Antibody Fv design against an HPr family phosphocarrier protein

The target is an HPr family phosphocarrier protein from Eubacteriales: MKQLEFTIVDPLGIHARPAGQLCKAVGTMGSAVKLAAGEKEVDARRIMSVMGLGIKGGATVRFTLEGESEEADAEKLAATLQEIGLV

The starting antibody, numbered sequentially along each chain: VH: QVQLVQSGAEVKKPGASVKVSCKAFGYTFTDYDIHWVRQAPGQGLEWVGWIDPEDGDTKYAQKFQGRVTMTRDTSISTAYMELSRLRSDDTAVYYCARQEVYGDYIYMDVWGQGTMVTVSS VL: DIQMTQSPSSVSASVGDRVTIACRASQDVGYSLNWYQQRPGKAPQLLIYAADNLESGVPSRFSGSGSGTDFTLTINSLQPEDFATYYCQQMEFFPFTFGGGTKLEIK

Modelled complex:
């Protein structure tokens, strides 16, 4: 199990376009990936679930990765978040 | 053939509740989210809310928060919308629609035929 | 909430005409703008998704353009079956909001 924490820097938070880009990247990973904001945790492959968290700019979020490739997937996830401008 | 089939028209008194069903055909029900949209007579479209049929997660427009409940029964591929404490301005056609995804974008590609809900004394 | 403003509210045109319908978002929605057609007494039907992608089975006389806040639906060579109301919808931010609609009447 690998956990990563990020602060969202996009002033509009995780809206449809970055959520879709995130979900697409997660969909290529071998790990099970969860995204949490506060007490609510969702499957990071489900775009509407990710958007449903209501994550705003400045929020701190936590990803949990579990699987054989969790170390590589964690690096890919961090790169993806930076590439799409969420962090 | 992908199709959404809704329950029949309802006539209700103010203060009652209504539960509209939306049965999915021709695709894997849990793979696609369901939206609910309403249209008052002679008016435009208004988004009510959304449900993920896989886990039952929901989000509602603020206007309906506290009065709407969206559920599903995956064993019969059916989504439901229940609206409580009805009032006359809830008179509308209620549609369910399937969410499709293309890359980073979402849209509502298949719509049910609509369910007329009339609220009158 | 993002306000979606359509113009005109209604238009009358002749068969064979080119019609354009504008949709403006109160903030940048990127390309997350869909167009729907609603014929009288019928459910809406998807025409255009993601600003300019034509849904399967939709005639090629329909096209969409724009990004950010300003979008256009164009109907080339208007046909009698195009008598309907047209709605834009943004799906970038909750709540997903629709424009007020544009009613197209065929002269």
């Amino acid at each position: 199990m690998k956990q990563l924490e990020f602060t969202i820097v996009d002033p509009l938070g995780i809206h449809a376009r970055p959520a879709g880009q995130l979900c697409k990247a997660v969909g290529t990973m071998g790990s099970a990936v969860k995204l949490a904001a506060g007490e609510k945790e969702v499957d990071a492959r489900r775009i509407m679930s990710v958007m449903g968290l209501g994550i705003k700019g400045g929020a701190t979020v936590r990803f949990t990765l579990e699987g054989e490739s969790e170390e590589a997937d964690a690096e890919k996830l961090a790169a993806t978040l930076q590439e799409i401008g969420l962090v | 053939q992908v199709q959404l089939v809704q329950s029949g028209a309802e006539v209700k008194k103010p203060g009652a509740s209504v539960k509209v069903s939306c049965k999915a055909f021709g695709y894997t029900f849990t793979d696609y989210d369901i939206h609910w949209v309403r249209q008052a007579p002679g008016q435009g479209l208004e988004w009510v809310g959304w449900i993920d049929p896989e886990d039952g997660d929901t989000k509602y427009a603020q206007k309906f928060q506290g009065r709407v409940t969206m559920t599903r029964d995956t064993s019969i591929s059916t989504a439901y919308m229940e609206l409580s404490r009805l009032r006359s301005d809830d008179t509308a056609v209620y549609y369910c629609a399937r969410q499709e995804v293309y890359g980073d974008y979402i849209y509502m590609d298949v719509w049910g035929q609509g369910t007329m809900v009339t609220v009158s004394s | 909430d993002i306000q979606m403003t359509q113009s005109p509210s209604s238009v009358s045109a002749s068969v064979g005409d080119r019609v354009t319908i504008a949709c403006r978002a109160s903030q940048d929605v990127g390309y997350s703008l869909n167009w729907y057609q609603q014929r009288p007494g019928k459910a809406p039907q998807l025409l255009i998704y993601a600003a300019d992608n034509l849904e399967s089975g939709v005639p090629s006389r329909f096209s969409g353009s724009g990004s950010g806040t300003d979008f256009t639906l164009t109907i080339n060579s208007l046909q009698p079956e195009d008598f309907a109301t047209y709605y834009c919808q943004q799906m970038e931010f909750f709540p997903f909001t629709f424009g007020g609609g544009t009613k197209l009447e065929i002269k």

All structures and binding outcomes here are computer predictions, not measurements.

Should I prioritize a mutant with heavy-chain D33→K, D57→P and V101→T plus light-chain F94→Y? D33 and D57 form salt bridges with target R46 and K40 respectively, V101 has no steady contact, and F94 rests against target M48 and M51.

Prediction: No, deprioritize it; modelled binding falls, so the starting antibody remains the working design. No reliable pose emerges, plausibly because both salt bridges are removed.

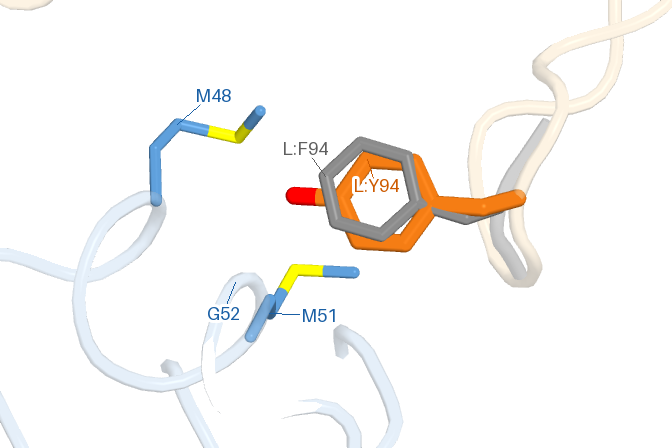
Light-chain F94→Y is overlaid on the earlier pose, with the old side chain gray, the new one orange, and target M48, M51 and G52 blue. Each close-up shows one of several predicted models, with close polar atoms joined by dashes; the text goes by what most predictions agree on, which may be fewer bonds.

Heavy-chain I106 leans on target I47. Claim: the I106→Y mutant and the working design bind about equally. True or false?

Prediction: False; the mutant is expected to bind worse. Its placement is uncertain, but tyrosine may be too long or polar for this hydrophobic spot.

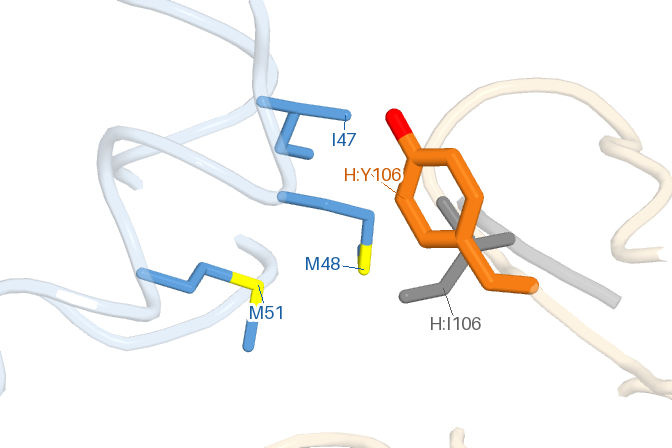
Heavy-chain I106→Y is shown with target I47, M48 and M51.

Heavy-chain D33 pairs with target R46 and touches M48. How does D33→Y affect binding?

Prediction: It boosts computed binding and joins the working design. The tyrosine lies against target R46 and M48 and hydrogen-bonds to the backbone of I47 and M48, which apparently outweighs the lost salt bridge.

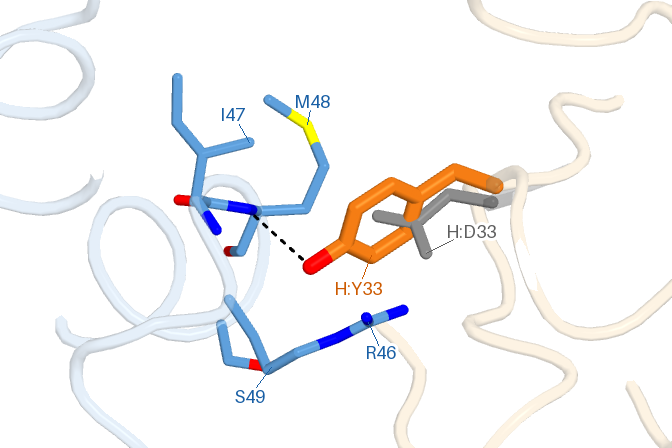
Heavy-chain D33→Y is shown with target R46 through S49.

Is a mutant with heavy-chain Y33→D, Y105→V, I106→T and M108→L a downgrade? Y33 holds target R46 through M48, Y105 hydrogen-bonds to target R17, I106 now touches target M48, and M108 has no steady contact.

Prediction: Yes, a large predicted downgrade, with no dependable pose. Losing the tyrosine contacts and hydrophobic cover for target M48 could both contribute.

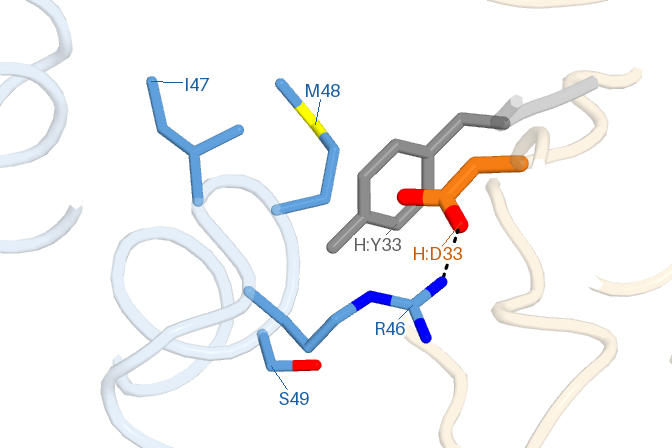
Heavy-chain Y33→D appears beside target R46 through S49.

Should I prioritize heavy-chain Y33→E, D57→H, K59→H and Y105→E? In order, the old residues contact target R46 through M48, K40 and S49, G52, and R17.

Prediction: No; expected binding falls. E33 keeps only contact with target M48, the histidines merely graze the target, and E105 finds no steady partner. The lost hydrogen bonds and salt bridge probably explain the drop.

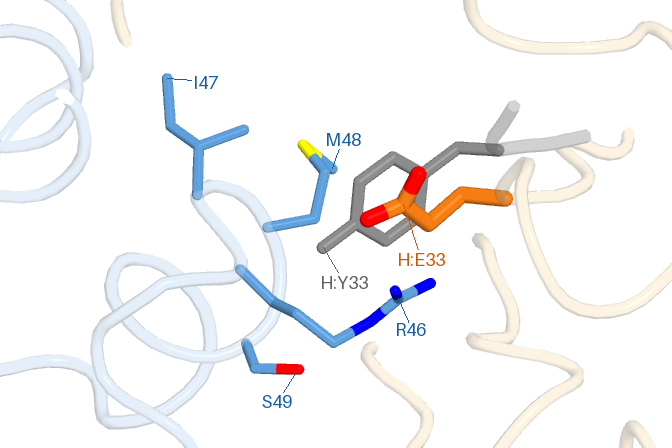
Heavy-chain Y33→E is drawn with target R46 through S49.

Heavy-chain Y33 lies against target R46 and M48. Claim: the Y33→K mutant binds about as well as the working design. True or false?

Prediction: False; its computed binding is far worse, and its pose is unresolved. Lysine gives up the ring and would bring positive charge near target R46, a likely source of repulsion.

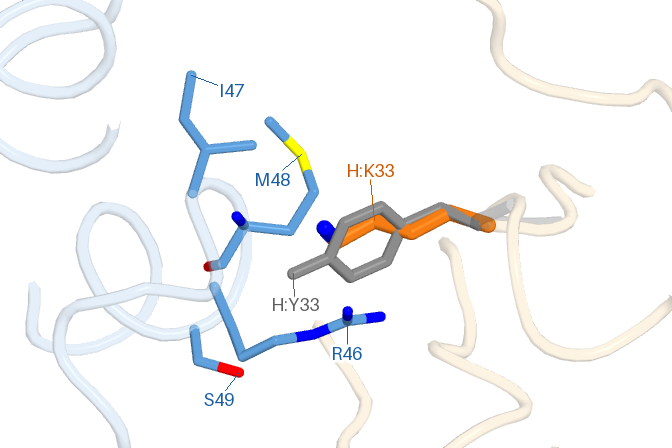
Heavy-chain Y33→K is overlaid on the earlier pose beside target R46 through S49.

What do heavy-chain Y33→W and E54→Y with light-chain E92→Y and F94→L do to binding? Y33 bonds to the backbone of target I47 and M48, and E92 to target H15, A16 and R17. E54 and F94 only brush target R46 and M51 respectively.

Prediction: They sharply erode modelled binding, leaving no trustworthy pose. Bulkier residues may disrupt both hydrogen-bond networks, though no single change can be blamed.

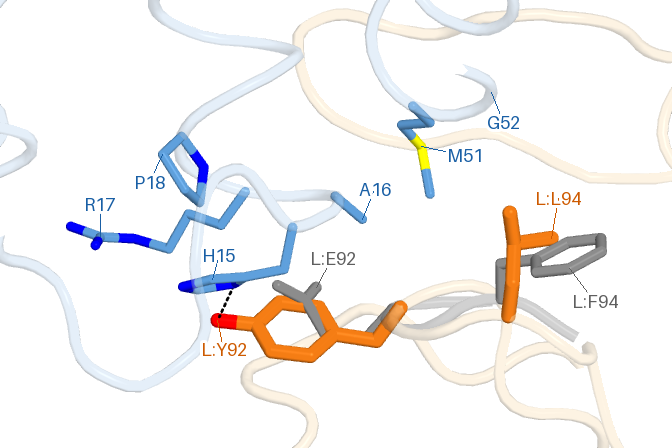
Light-chain E92→Y and F94→L appear with target H15 through P18, M51 and G52.

Heavy-chain D57 forms a salt bridge with target K40 and a hydrogen bond with S49. Should D57→R be considered a downgrade?

Prediction: Yes, a steep one in predicted binding. The mutant cannot be placed reliably, but reversing the charge probably turns attraction to target K40 into repulsion.

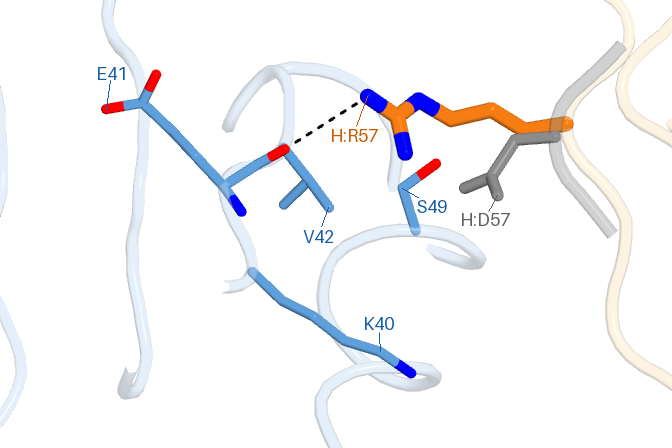
Heavy-chain D57→R is shown with target K40, E41, V42 and S49.

Heavy-chain W50 covers target M48 and S49. Should I prioritize W50→Y?

Prediction: No particular reason; computed binding is about unchanged, and W50 stays. Tyrosine still touches target M48 and hydrogen-bonds to its backbone, while light-chain F94 regains contact with that methionine. Either ring seems to serve.

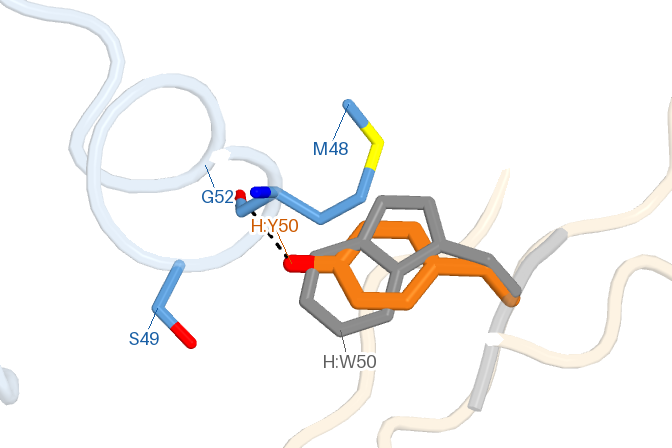
Heavy-chain W50→Y is drawn with target M48, S49 and G52.

Claim: heavy-chain W50→M, D52→G and D104→S with light-chain F96→W leave binding about equal. W50 and F96 flank target M48, D52 pairs with target R46, and D104 touches target R17. True or false?

Prediction: False; modelled binding is far worse, with no settled pose. Reshaping the surroundings of target M48 while removing a salt bridge may be too disruptive.

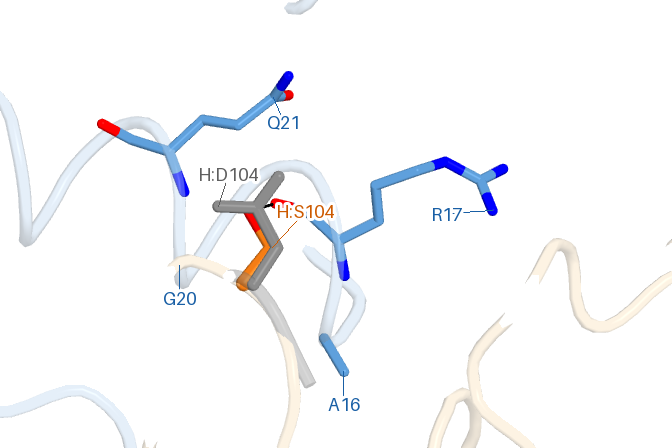
Heavy-chain D104→S appears with target A16, R17, G20 and Q21.

How do heavy-chain Y33→A, W50→R and D57→F with light-chain F93→V alter binding? Y33 and W50 contact target M48, D57 pairs with target K40, and F93 rests on target L12 and H15.

Prediction: They greatly erode expected binding. No clear pose results, plausibly because aromatic packing and a salt bridge vanish while positive charge arrives near a basic surface.

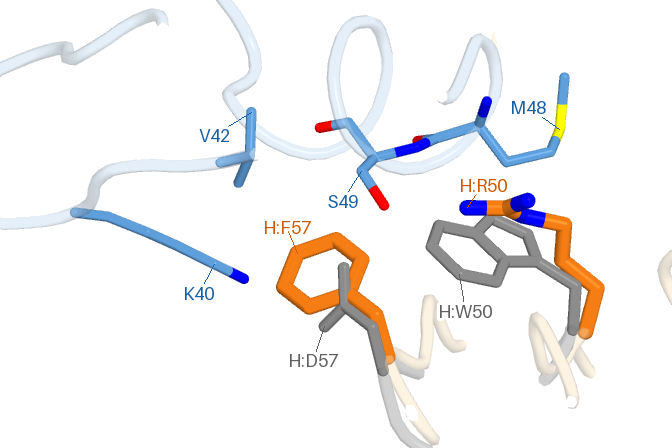
Heavy-chain D57→F and W50→R are overlaid on the earlier pose with target K40, V42, M48 and S49.

Is a mutant with heavy-chain D104→E and I106→L plus light-chain G30→Y and F94→M a downgrade? D104 touches target R17, I106 touches target M48, G30 has no steady contact, and F94 grazes target M51.

Prediction: No, it is a large predicted upgrade, and all four changes enter the working design. The longer E104 touches target G20 and reaches K24 for a salt bridge. L106 nestles among target A16, I47, M48 and M51, Y30 lies against target H15 and R17, and M94 meets target M51. Heavy-chain T30 and Y33 also gain hydrogen bonds, while D57 loses one. Fuller packing and the new charge pair probably help, but their shares cannot be separated.

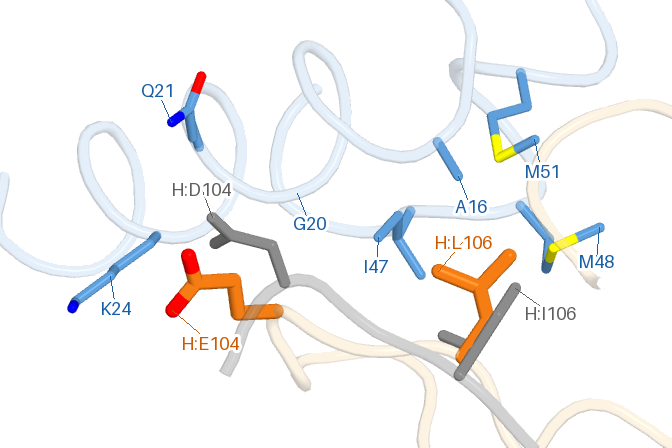
Heavy-chain D104→E and I106→L appear with target A16, G20, Q21, K24, I47, M48 and M51.

Should I prioritize heavy-chain D55→S, Y102→D and L106→F with light-chain Y31→S? D55 has no steady contact, Y102 engages target R45 and R46, L106 contacts target A16, I47, M48 and M51, and Y31 touches target R17.

Prediction: No; computed binding falls. F106 keeps leucine's partners, but D102 only skims the target, neither serine makes steady contact, and light-chain F96 loses target M51. Removing tyrosines from the target's arginines may be the cost.

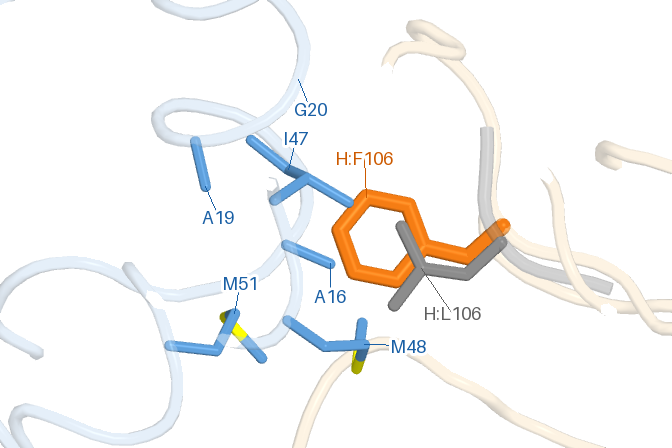
Heavy-chain L106→F is shown with target A16, A19, G20, I47, M48 and M51.

Claim: heavy-chain Y33→H and H35→F with light-chain E92→L and F96→L make little difference to binding. Y33 hydrogen-bonds along target R46 through S49, and E92 along target H15 through R17. H35 brushes target M48, and F96 contacts target M48 and M51. True or false?

Prediction: False; the mutant is expected to bind far worse and has no reliable pose. Histidine's shorter reach and leucine's nonpolar side chain may undo hydrogen bonds at both sites.

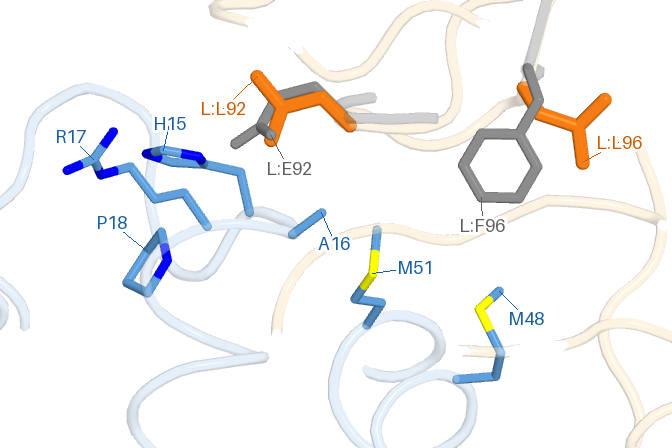
Light-chain E92→L and F96→L appear with target H15 through P18, M48 and M51.

How do heavy-chain Y33→D, V101→I and Y102→E with light-chain S32→G affect binding? All three heavy-chain residues contact target R46, V101 also shares a backbone hydrogen bond with target I47, and S32 grazes target A16.

Prediction: They erode modelled binding. D33 restores its salt bridge with target R46 and I101 touches target I47, but E102 and G32 lack steady partners. Charge pairing apparently cannot replace the lost packing and hydrogen bonds.

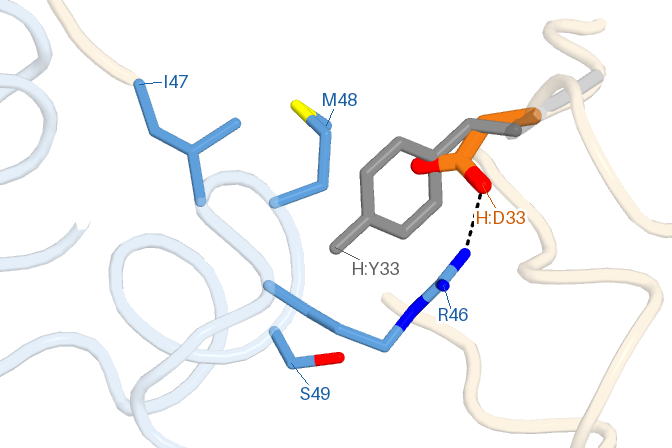
Heavy-chain Y33→D is drawn with target R46 through S49.

Is a mutant with heavy-chain Y33→D, E100→Q, Y102→E and L106→M a downgrade? Both tyrosines engage target R46, E100 skims target I47, and L106 contacts target A16, I47, M48 and M51.

Prediction: Yes, a predicted downgrade. D33 pairs with target R46, Q100 and E102 make no steady contact, and M106 loses target A16. Trading tyrosines for acids is again a plausible cause.

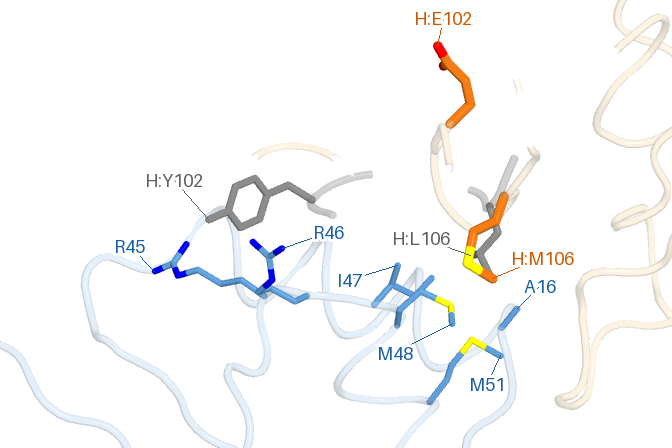
Heavy-chain L106→M and Y102→E appear with target A16, R45 through M48, and M51.

Heavy-chain Y33 hydrogen-bonds along the backbone of target R46 through S49. Should I prioritize Y33→K in this working design?

Prediction: No; computed binding falls steeply, and the pose is uncertain. As before, the missing tyrosine contacts and repulsion from target R46 are likely reasons.

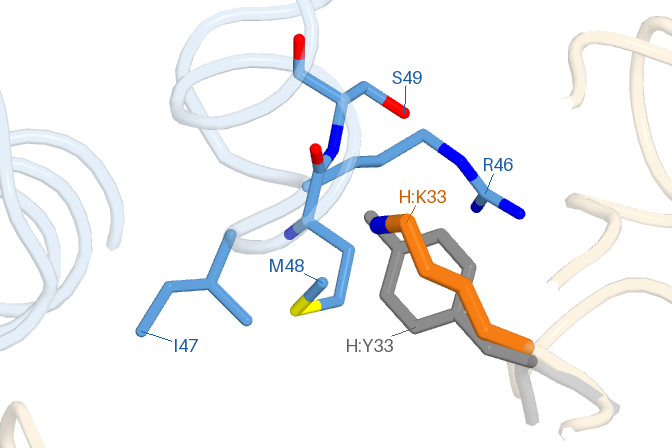
Heavy-chain Y33→K is overlaid on the earlier pose near target R46 through S49.

The best design carries heavy-chain D33→Y, D104→E and I106→L with light-chain G30→Y and F94→M. It has a confidently modelled interface and is predicted to bind far better than the start: VH: QVQLVQSGAEVKKPGASVKVSCKAFGYTFTDYYIHWVRQAPGQGLEWVGWIDPEDGDTKYAQKFQGRVTMTRDTSISTAYMELSRLRSDDTAVYYCARQEVYGEYLYMDVWGQGTMVTVSS VL: DIQMTQSPSSVSASVGDRVTIACRASQDVYYSLNWYQQRPGKAPQLLIYAADNLESGVPSRFSGSGSGTDFTLTINSLQPEDFATYYCQQMEFMPFTFGGGTKLEIK

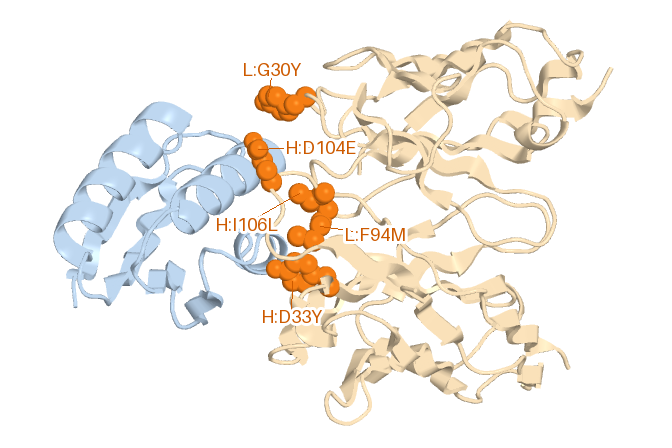
The final complex shows the target in pale blue and the antibody in pale orange, with side chains that differ from the start as orange spheres.

What does this target want from a binder? The predictions favor tyrosine at heavy-chain 33, packing against target R46 and M48 while bonding to the nearby backbone. They favor hydrophobic side chains around target M48 and M51: heavy-chain L106, tryptophan or tyrosine at heavy-chain 50, and light-chain M94 and F96.

Around that core, the favored design sets acidic heavy-chain D52 and E54 against target R46, D57 against target K40, and E104 against target K24. Heavy-chain Y102 and light-chain Y30 and Y31 lay rings against target arginines, light-chain E92 hydrogen-bonds to target H15 through R17, and light-chain F93 covers target L12 and H15. Most of these preferences rest on modelled contacts and grouped changes.

The predictions argue against positive charge at heavy-chain 33 or 57, tyrosine at heavy-chain 106, and swapping contacting tyrosines for acids simply because a target arginine is near.